Side-chain preferences of an antibody Fv against PqqD

The surface of PqqD covered by this antibody Fv combines exposed strands, an acidic loop and a neighbouring helical face. The structures here are predictions, and each mutation's effect comes from comparing modelled interfaces, with nothing measured.

Target sequence: MKSKVNFDAAYIPSEDLVCREIEGELIIVPLVAGMGDIEDELFTLNETGRAVWAKLDGKKSLKAVTEELSAEYEAPPDEIKRDVIGLAEELLKRKMIVEASKK

Starting Fv: VH: QVQLVESGGGVVRPGRSLRLSCAASGFTFSEDEMNWVRQAPGKGLEWVAYINYDGSEKYYRDSVKGRFTISRDDSKNTLYLQMNSLRTEDTAVYYCARDGYFNRVGLRIFKPGFVWGLGTTVTVSS VL: DIVMTQSPLSLSVTPGEPASISCRSSQSVLFSKGLNLLDWYLQKPGHSPQLLIYLASKRASGVPDRFSGSGSGTEYTLKISRVEAEDVGVYYCMQSRKFPYTFGQGTKLEIK

The two are predicted to dock like this:
Amino acid sequence: MKSKVNFDAAYIPSEDLVCREIEGELIIVPLVAGMGDIEDELFTLNETGRAVWAKLDGKKSLKAVTEELSAEYEAPPDEIKRDVIGLAEELLKRKMIVEASKK
Amino acid sequence: QVQLVESGGGVVRPGRSLRLSCAASGFTFSEDEMNWVRQAPGKGLEWVAYINYDGSEKYYRDSVKGRFTISRDDSKNTLYLQMNSLRTEDTAVYYCARDGYFNRVGLRIFKPGFVWGLGTTVTVSS
Amino acid sequence: DIVMTQSPLSLSVTPGEPASISCRSSQSVLFSKGLNLLDWYLQKPGHSPQLLIYLASKRASGVPDRFSGSGSGTEYTLKISRVEAEDVGVYYCMQSRKFPYTFGQGTKLEIK
Repeated sequence: MKSKVNFDAAYIPSEDLVCREIEGELIIVPLVAGMGDIEDELFTLNETGRAVWAKLDGKKSLKAVTEELSAEYEAPPDEIKRDVIGLAEELLKRKMIVEASKK
Repeated sequence: QVQLVESGGGVVRPGRSLRLSCAASGFTFSEDEMNWVRQAPGKGLEWVAYINYDGSEKYYRDSVKGRFTISRDDSKNTLYLQMNSLRTEDTAVYYCARDGYFNRVGLRIFKPGFVWGLGTTVTVSS
Repeated sequence: DIVMTQSPLSLSVTPGEPASISCRSSQSVLFSKGLNLLDWYLQKPGHSPQLLIYLASKRASGVPDRFSGSGSGTEYTLKISRVEAEDVGVYYCMQSRKFPYTFGQGTKLEIK
């Protein structure tokens, strides 16, 4: 079952995790049980994943994140959009990001 | 419960072909990376081939490259190994294995290692 | 290719005594600090291999705590603190750092 993201919504990393950077990989360490089946899984973000992660600030929508990355990287725009949506869906499914509340 | 059941093994002469199947259940097959591993009689384990979750990446050991093709049909929850131009040294029990590694764009997940099937026997003799 | 070399290739152990199996790789199988892509499998007679240890040191679900794994980079060790009759079989280390994935030769454990 896939978790669906809202492309027009902003997302922010969960407060229930910490990140450690080791040799160009960002390791995600959940602080609470039940997030991403902690016992069975270990999570890392590569350079591409970190680029997306760094833009998840609770203010920029996934659309805006995609537009910024398209201006920064030499890749087809539809590939960037697919990759942003795909990564965000995997992170949301595992409760590593949350949709930001509106003011 | 994760289950992997191989079939399609048999006795064939050198130069012939066989297709192995691996029926998967108890997990979301379309999200996982898969491997074939073989074991010759009285010998150790030998990795044969890998396919990622969407079939876009495939890797083979050198001795089977060009003769064997790994593939998957997610609608049938089935992994395949097409073995052409079989040789006597291909004689082995062939295991299907679910990989512990999970790779999506930007995200790597390390699950516990391989989950193994029951194995199917391939005998190539003249 | 990364060559995995196990030592010893055969062990004969009295029940209740400890056992230790080493695995050396020709290249580092370290992915990043704390992530060593090295597994240990046990193949009991007549059965498929089963996972004991993954990421060099993590016990798989259901594996007794008498099994432990350690090591980093190119040298890894599986220890059994007290061997039991059910531990009979062939032990393999496997690296998944680089294709082709490679196994050690296997270590056959028998009861004296």

Numbering runs sequentially along each chain, and binder residues are labelled heavy or light. CDR-H3 makes most of the starting contacts, pairing its backbone with target L42, T44 and N46. Each candidate is a mutation of the template, meaning the best design so far.

Candidate 1. Light F31T puts a small polar residue in place of a CDR-L1 ring that has no consistent target contact. When evaluated, it hurts predicted binding. The variant has no reliably modelled pose, so contacts cannot explain this, though the ring may support the loop's shape.

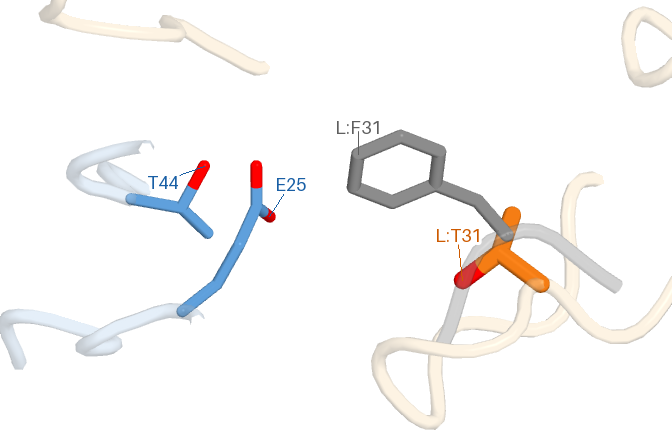
Light F31T beside target E25 and T44, with the old side chain gray, the new one orange and target residues blue. Each close-up shows one of several predicted models, with close polar atoms joined by dashes; the text goes by what most predictions agree on, which may be fewer bonds.

Candidate 2. Heavy E31M replaces the CDR-H1 glutamate that forms a salt bridge with target K93. The predicted effect on binding is negative. The complex is too uncertain to inspect, but methionine cannot pair with lysine's charge, which is a plausible cause.

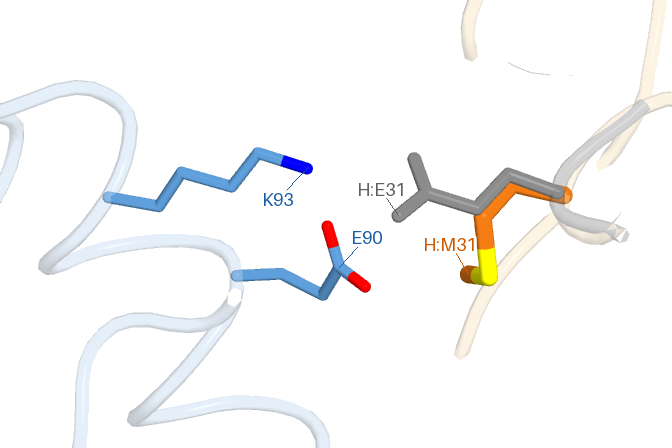
Heavy E31M, laid onto the earlier design's pose, with target E90 and K93.

Candidate 3. Heavy F110Y adds a hydroxyl to a CDR-H3 residue that rests against target L42 and shares a backbone hydrogen bond with it. This variant is expected to bind less tightly than the template. No dependable pose emerges; perhaps the hydroxyl is costly to bury beside leucine.

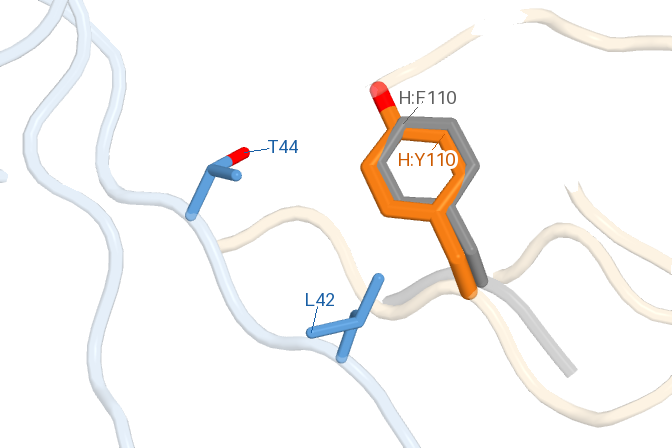
Heavy F110Y with target L42 and T44.

Candidate 4. Heavy N103E introduces a negative charge at a CDR-H3 position with no regular target partner. The model suggests that affinity ends up higher than before. The glutamate has no regular partner at this stage either, so the contacts leave the gain unexplained. Heavy N103E joins the template.

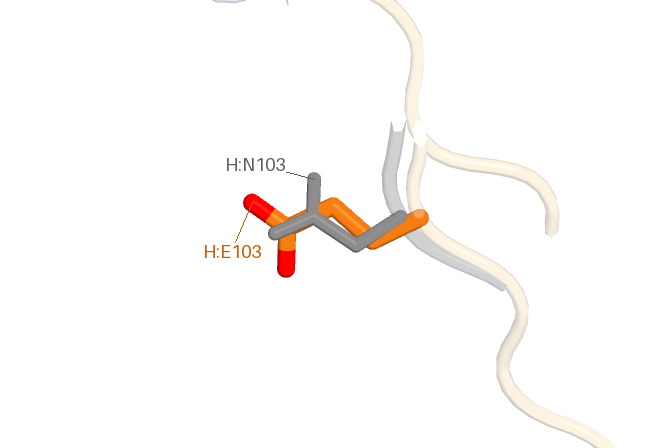
Heavy N103E, with no target residue near enough to draw.

Candidate 5. Heavy D32Y puts an aromatic ring in CDR-H1, where the aspartate makes no lasting contact. The binder's predicted grip loosens. The tyrosine only grazes target D37, while light Y54 gains a hydrogen bond to the backbone of target D40. The ring may bury too little surface to justify its bulk.

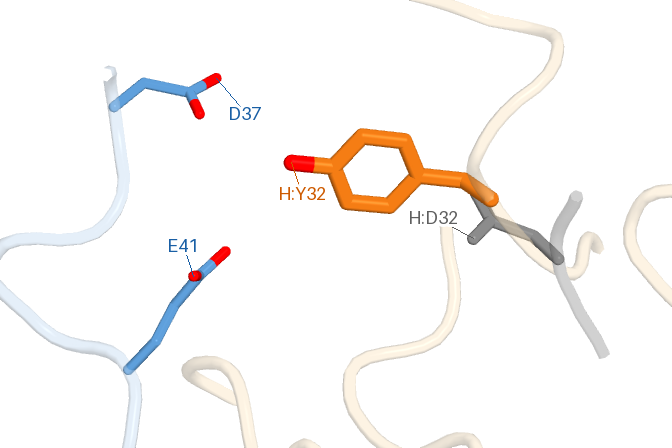
Heavy D32Y with target D37 and E41.

Candidate 6. Heavy F110Y changes the ring against target L42 again, now with heavy E103 present. Computed binding is greatly weakened relative to the template. The pose is again unresolved, and the same hydroxyl penalty could apply.

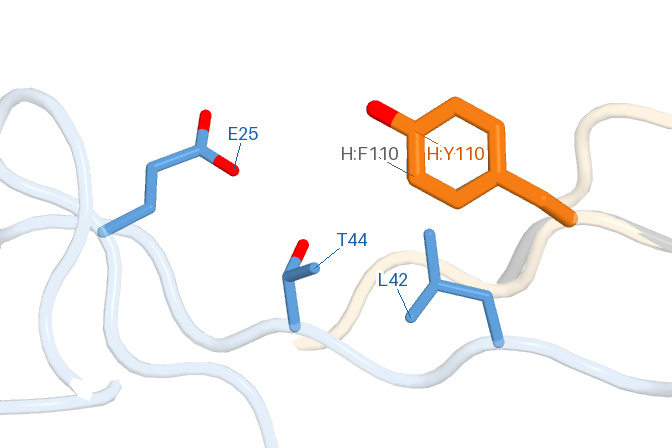
Heavy F110Y with target E25, L42 and T44.

Candidate 7. Heavy L107V shortens the CDR-H3 side chain lying against target F43. In the evaluation, this badly hurts predicted binding. The model cannot place the variant with confidence. Valine probably lacks the reach to fill this hydrophobic spot, and its branching next to the backbone may disturb the loop.

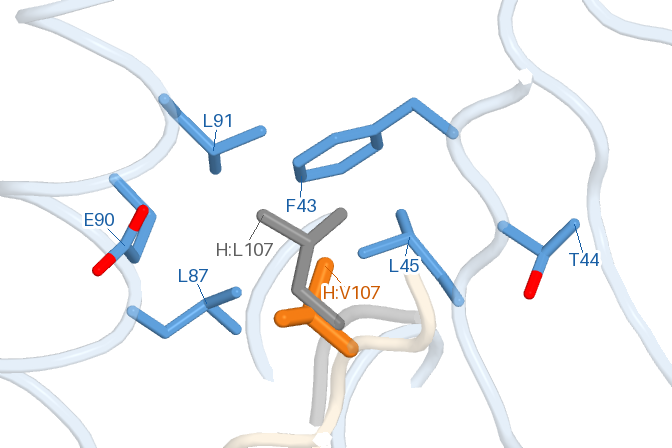
Heavy L107V among target F43, T44, L45, L87, E90 and L91.

Candidate 8. Light Y54L replaces a framework tyrosine that brushes target D40. Its effect on modelled binding is negative. Leucine makes no persistent contact, although heavy E31 gains packing against target K93, and heavy V105 against target G86 and L87. Tyrosine's length and hydroxyl probably suit the acidic loop better.

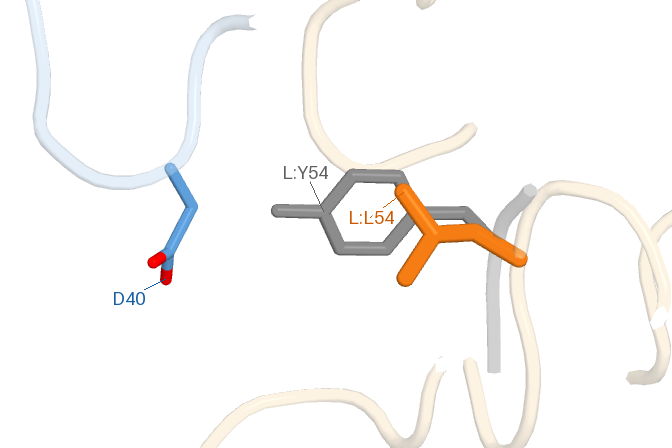
Light Y54L with target D40.

Candidate 9. Light G34I adds a branched side chain at a CDR-L1 glycine with no stable target contact. The variant is predicted to bind more tightly than the template. Isoleucine settles against target I22, likely covering nonpolar strand surface that glycine cannot reach. This mutation is carried forward.

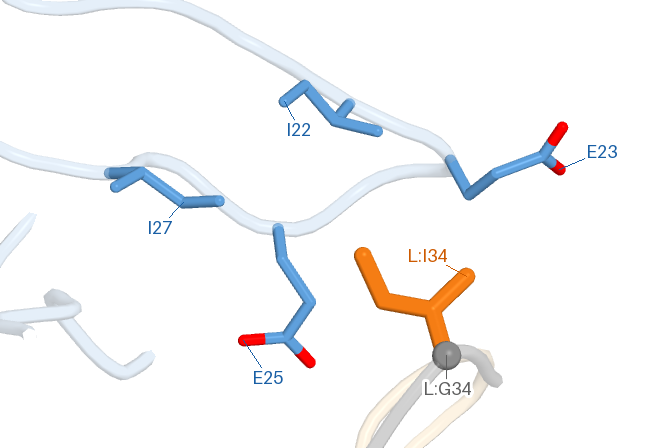
Light G34I, with the old binder laid onto the new pose, beside target I22, E23, E25 and I27.

Candidate 10. Heavy D32Y is applied to the updated template, where the aspartate still lacks a consistent partner. The model puts affinity lower than before. Tyrosine again just skims target D37. Heavy K111 gains contact with target I38, but heavy E31 now sits near the like charge of target D37, and heavy R98 loses its salt bridge to target E39. Poorer charge pairing may add to the cost of a ring that contributes little.

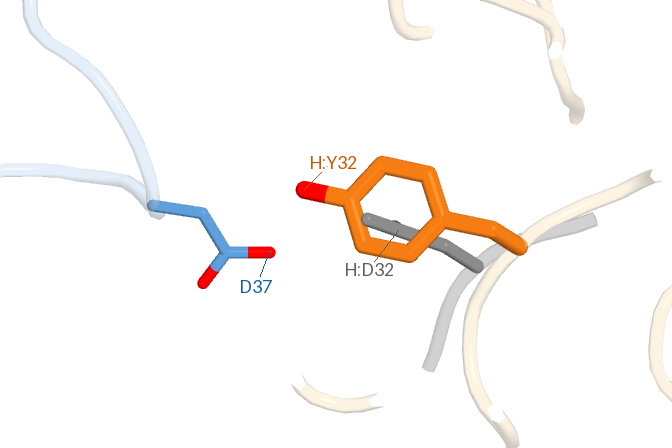
Heavy D32Y with target D37.

Candidate 11. Heavy F110K exchanges the ring on target L42 for a flexible, charged chain. The modelled grip loosens sharply. There is no trustworthy pose, but as with tyrosine, a polar group may be unwelcome against the leucine.

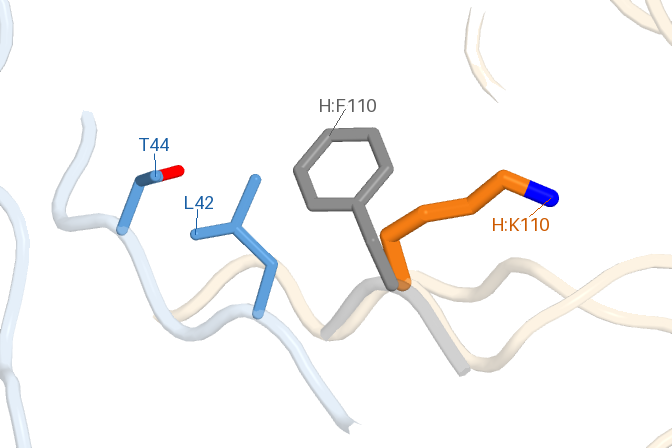
Heavy F110K with target L42 and T44.

Candidate 12. Light K58L makes a CDR-L2 position nonpolar, replacing a lysine with no sustained target contact. Predicted binding is greatly improved relative to the template. Leucine lightly touches target L42, and heavy L107 gains contact with target M96. A more hydrophobic setting for target L42 may help, though these small changes hardly explain so large a gain. The template takes on light K58L.

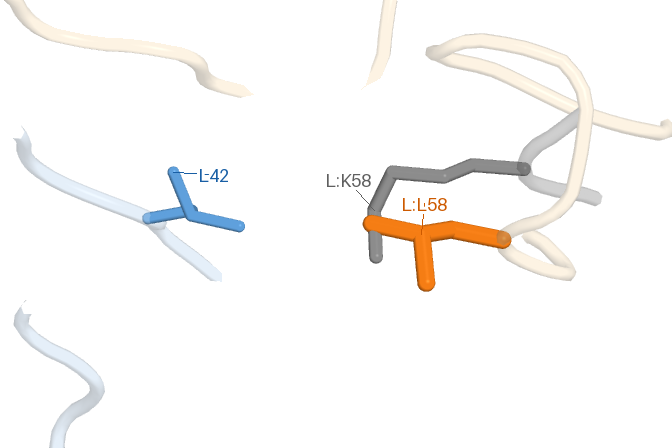
Light K58L with target L42.

Candidate 13. Heavy I109F enlarges a CDR-H3 residue nestled against target F43 and R94. On evaluation, it severely hurts computed binding. Phenylalanine keeps both partners, and heavy K111 gains a salt bridge to target E41, while light S32 trades its hydrogen bond to target E25 for simple packing. The flat ring may fit less well and shift its neighbours.

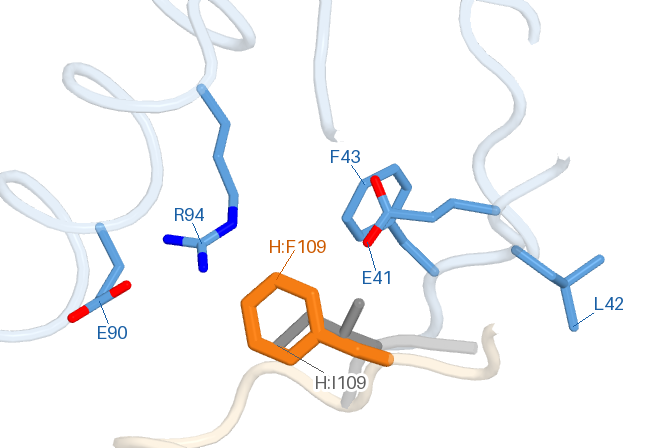
Heavy I109F with target E41, L42, F43, E90 and R94.

Candidate 14. Heavy K111G removes the CDR-H3 side chain that lies along target E41. The expected effect on binding is strongly negative. Glycine scarcely reaches target D40 and E41. Heavy R98 loses its bridge to target E39, heavy V105 loses its packing against target G86 and L87, and heavy E31 approaches the similarly charged target D37. New contacts from heavy F110 to target T44 and light F31 to target E25 apparently cannot compensate. Glycine may leave the loop too flexible, besides removing a positive charge next to an acidic patch.

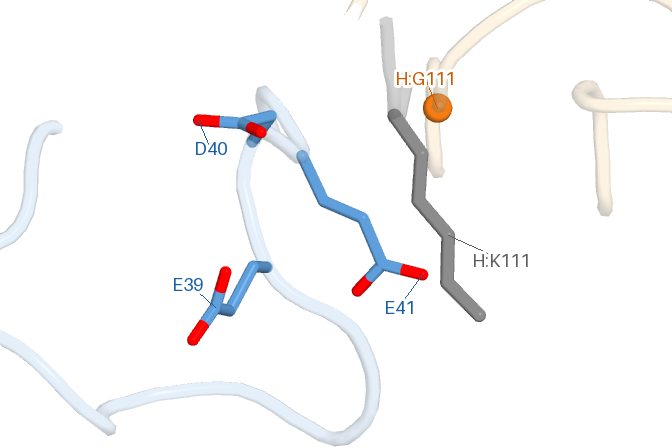
Heavy K111G with target E39, D40 and E41.

Candidate 15. Heavy P112K places a positive charge where a CDR-H3 proline meets target D40. This variant is modelled as binding less tightly than the template. Lysine keeps that contact without forming a salt bridge. Heavy K111 does form one with target E41, but light S32 loses its hydrogen bond to target E25. Proline's rigidity may be worth more here than added charge.

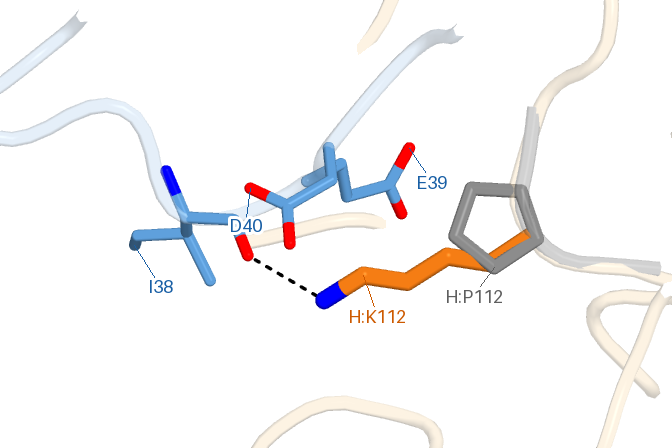
Heavy P112K with target I38, E39 and D40.

Candidate 16. Heavy F110H substitutes a smaller, polar ring for the one on target L42. The model suggests that this leaves affinity lower. Histidine retains the packing and backbone bond, contacts target F43 and T44, and hydrogen-bonds to the latter. Heavy K111 also reaches target I38, and light I34 reaches target E25. However, heavy R98 loses its bridge to target E39, and heavy E31 nears target D37. Those charge changes and the cost of burying a polar ring may outweigh the additions.

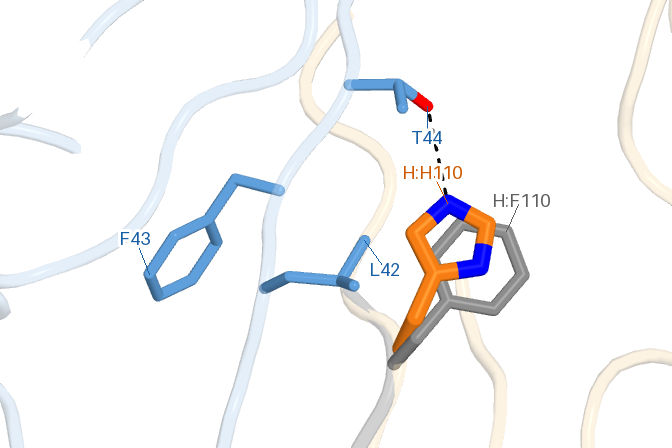
Heavy F110H with target L42, F43 and T44.

Candidate 17. Heavy F110W puts a larger ring system at the same contact with target L42. The predicted grip is loosened. Tryptophan preserves the original interactions, adds packing against target F43 and T44, and hydrogen-bonds to that threonine, so the contacts alone do not explain the drop. Every replacement tried here introduces a polar group, which suggests a preference for a wholly nonpolar ring.

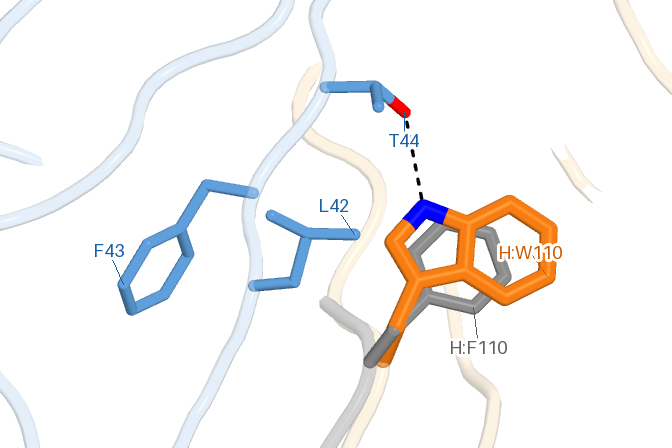
Heavy F110W with target L42, F43 and T44.

The best design is candidate 12, carrying heavy N103E and light G34I/K58L. It is predicted to bind far better than the start, with a confidently modelled interface. In that complex, heavy E103 hydrogen-bonds to target N46, and light I34 covers target I22, E23 and I27.

Final Fv: VH: QVQLVESGGGVVRPGRSLRLSCAASGFTFSEDEMNWVRQAPGKGLEWVAYINYDGSEKYYRDSVKGRFTISRDDSKNTLYLQMNSLRTEDTAVYYCARDGYFERVGLRIFKPGFVWGLGTTVTVSS VL: DIVMTQSPLSLSVTPGEPASISCRSSQSVLFSKILNLLDWYLQKPGHSPQLLIYLASLRASGVPDRFSGSGSGTEYTLKISRVEAEDVGVYYCMQSRKFPYTFGQGTKLEIK

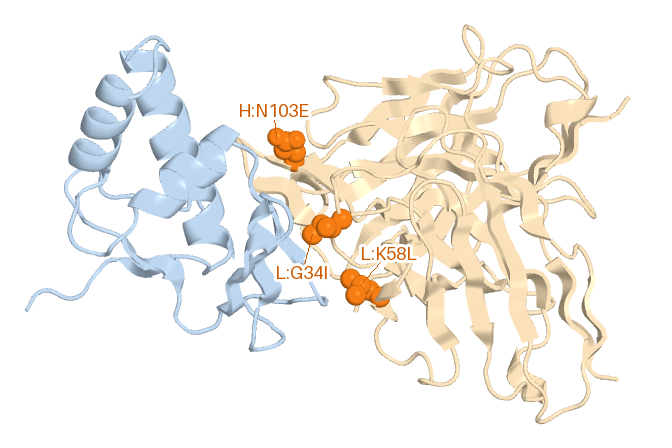
The whole final complex, with the target pale blue, the binder pale orange and side chains that differ from the start as orange spheres.

For this target, the predictions favor a CDR-H3 that pairs its backbone along target L42 to N46 and presents closely fitting hydrophobic side chains: leucine at heavy 107, isoleucine at heavy 109 and phenylalanine at heavy 110. Beside the acidic loop they prefer heavy K111, heavy P112 and light Y54, with heavy R98 paired to target E39. Around the rim they favor acidic residues at heavy 31, 32 and 103, a ring at light 31, and aliphatic side chains at light 34 and 58. They argue against resizing the central hydrophobic residues, adding polarity at heavy 110 or making the loop more flexible, even when the change brings extra contacts.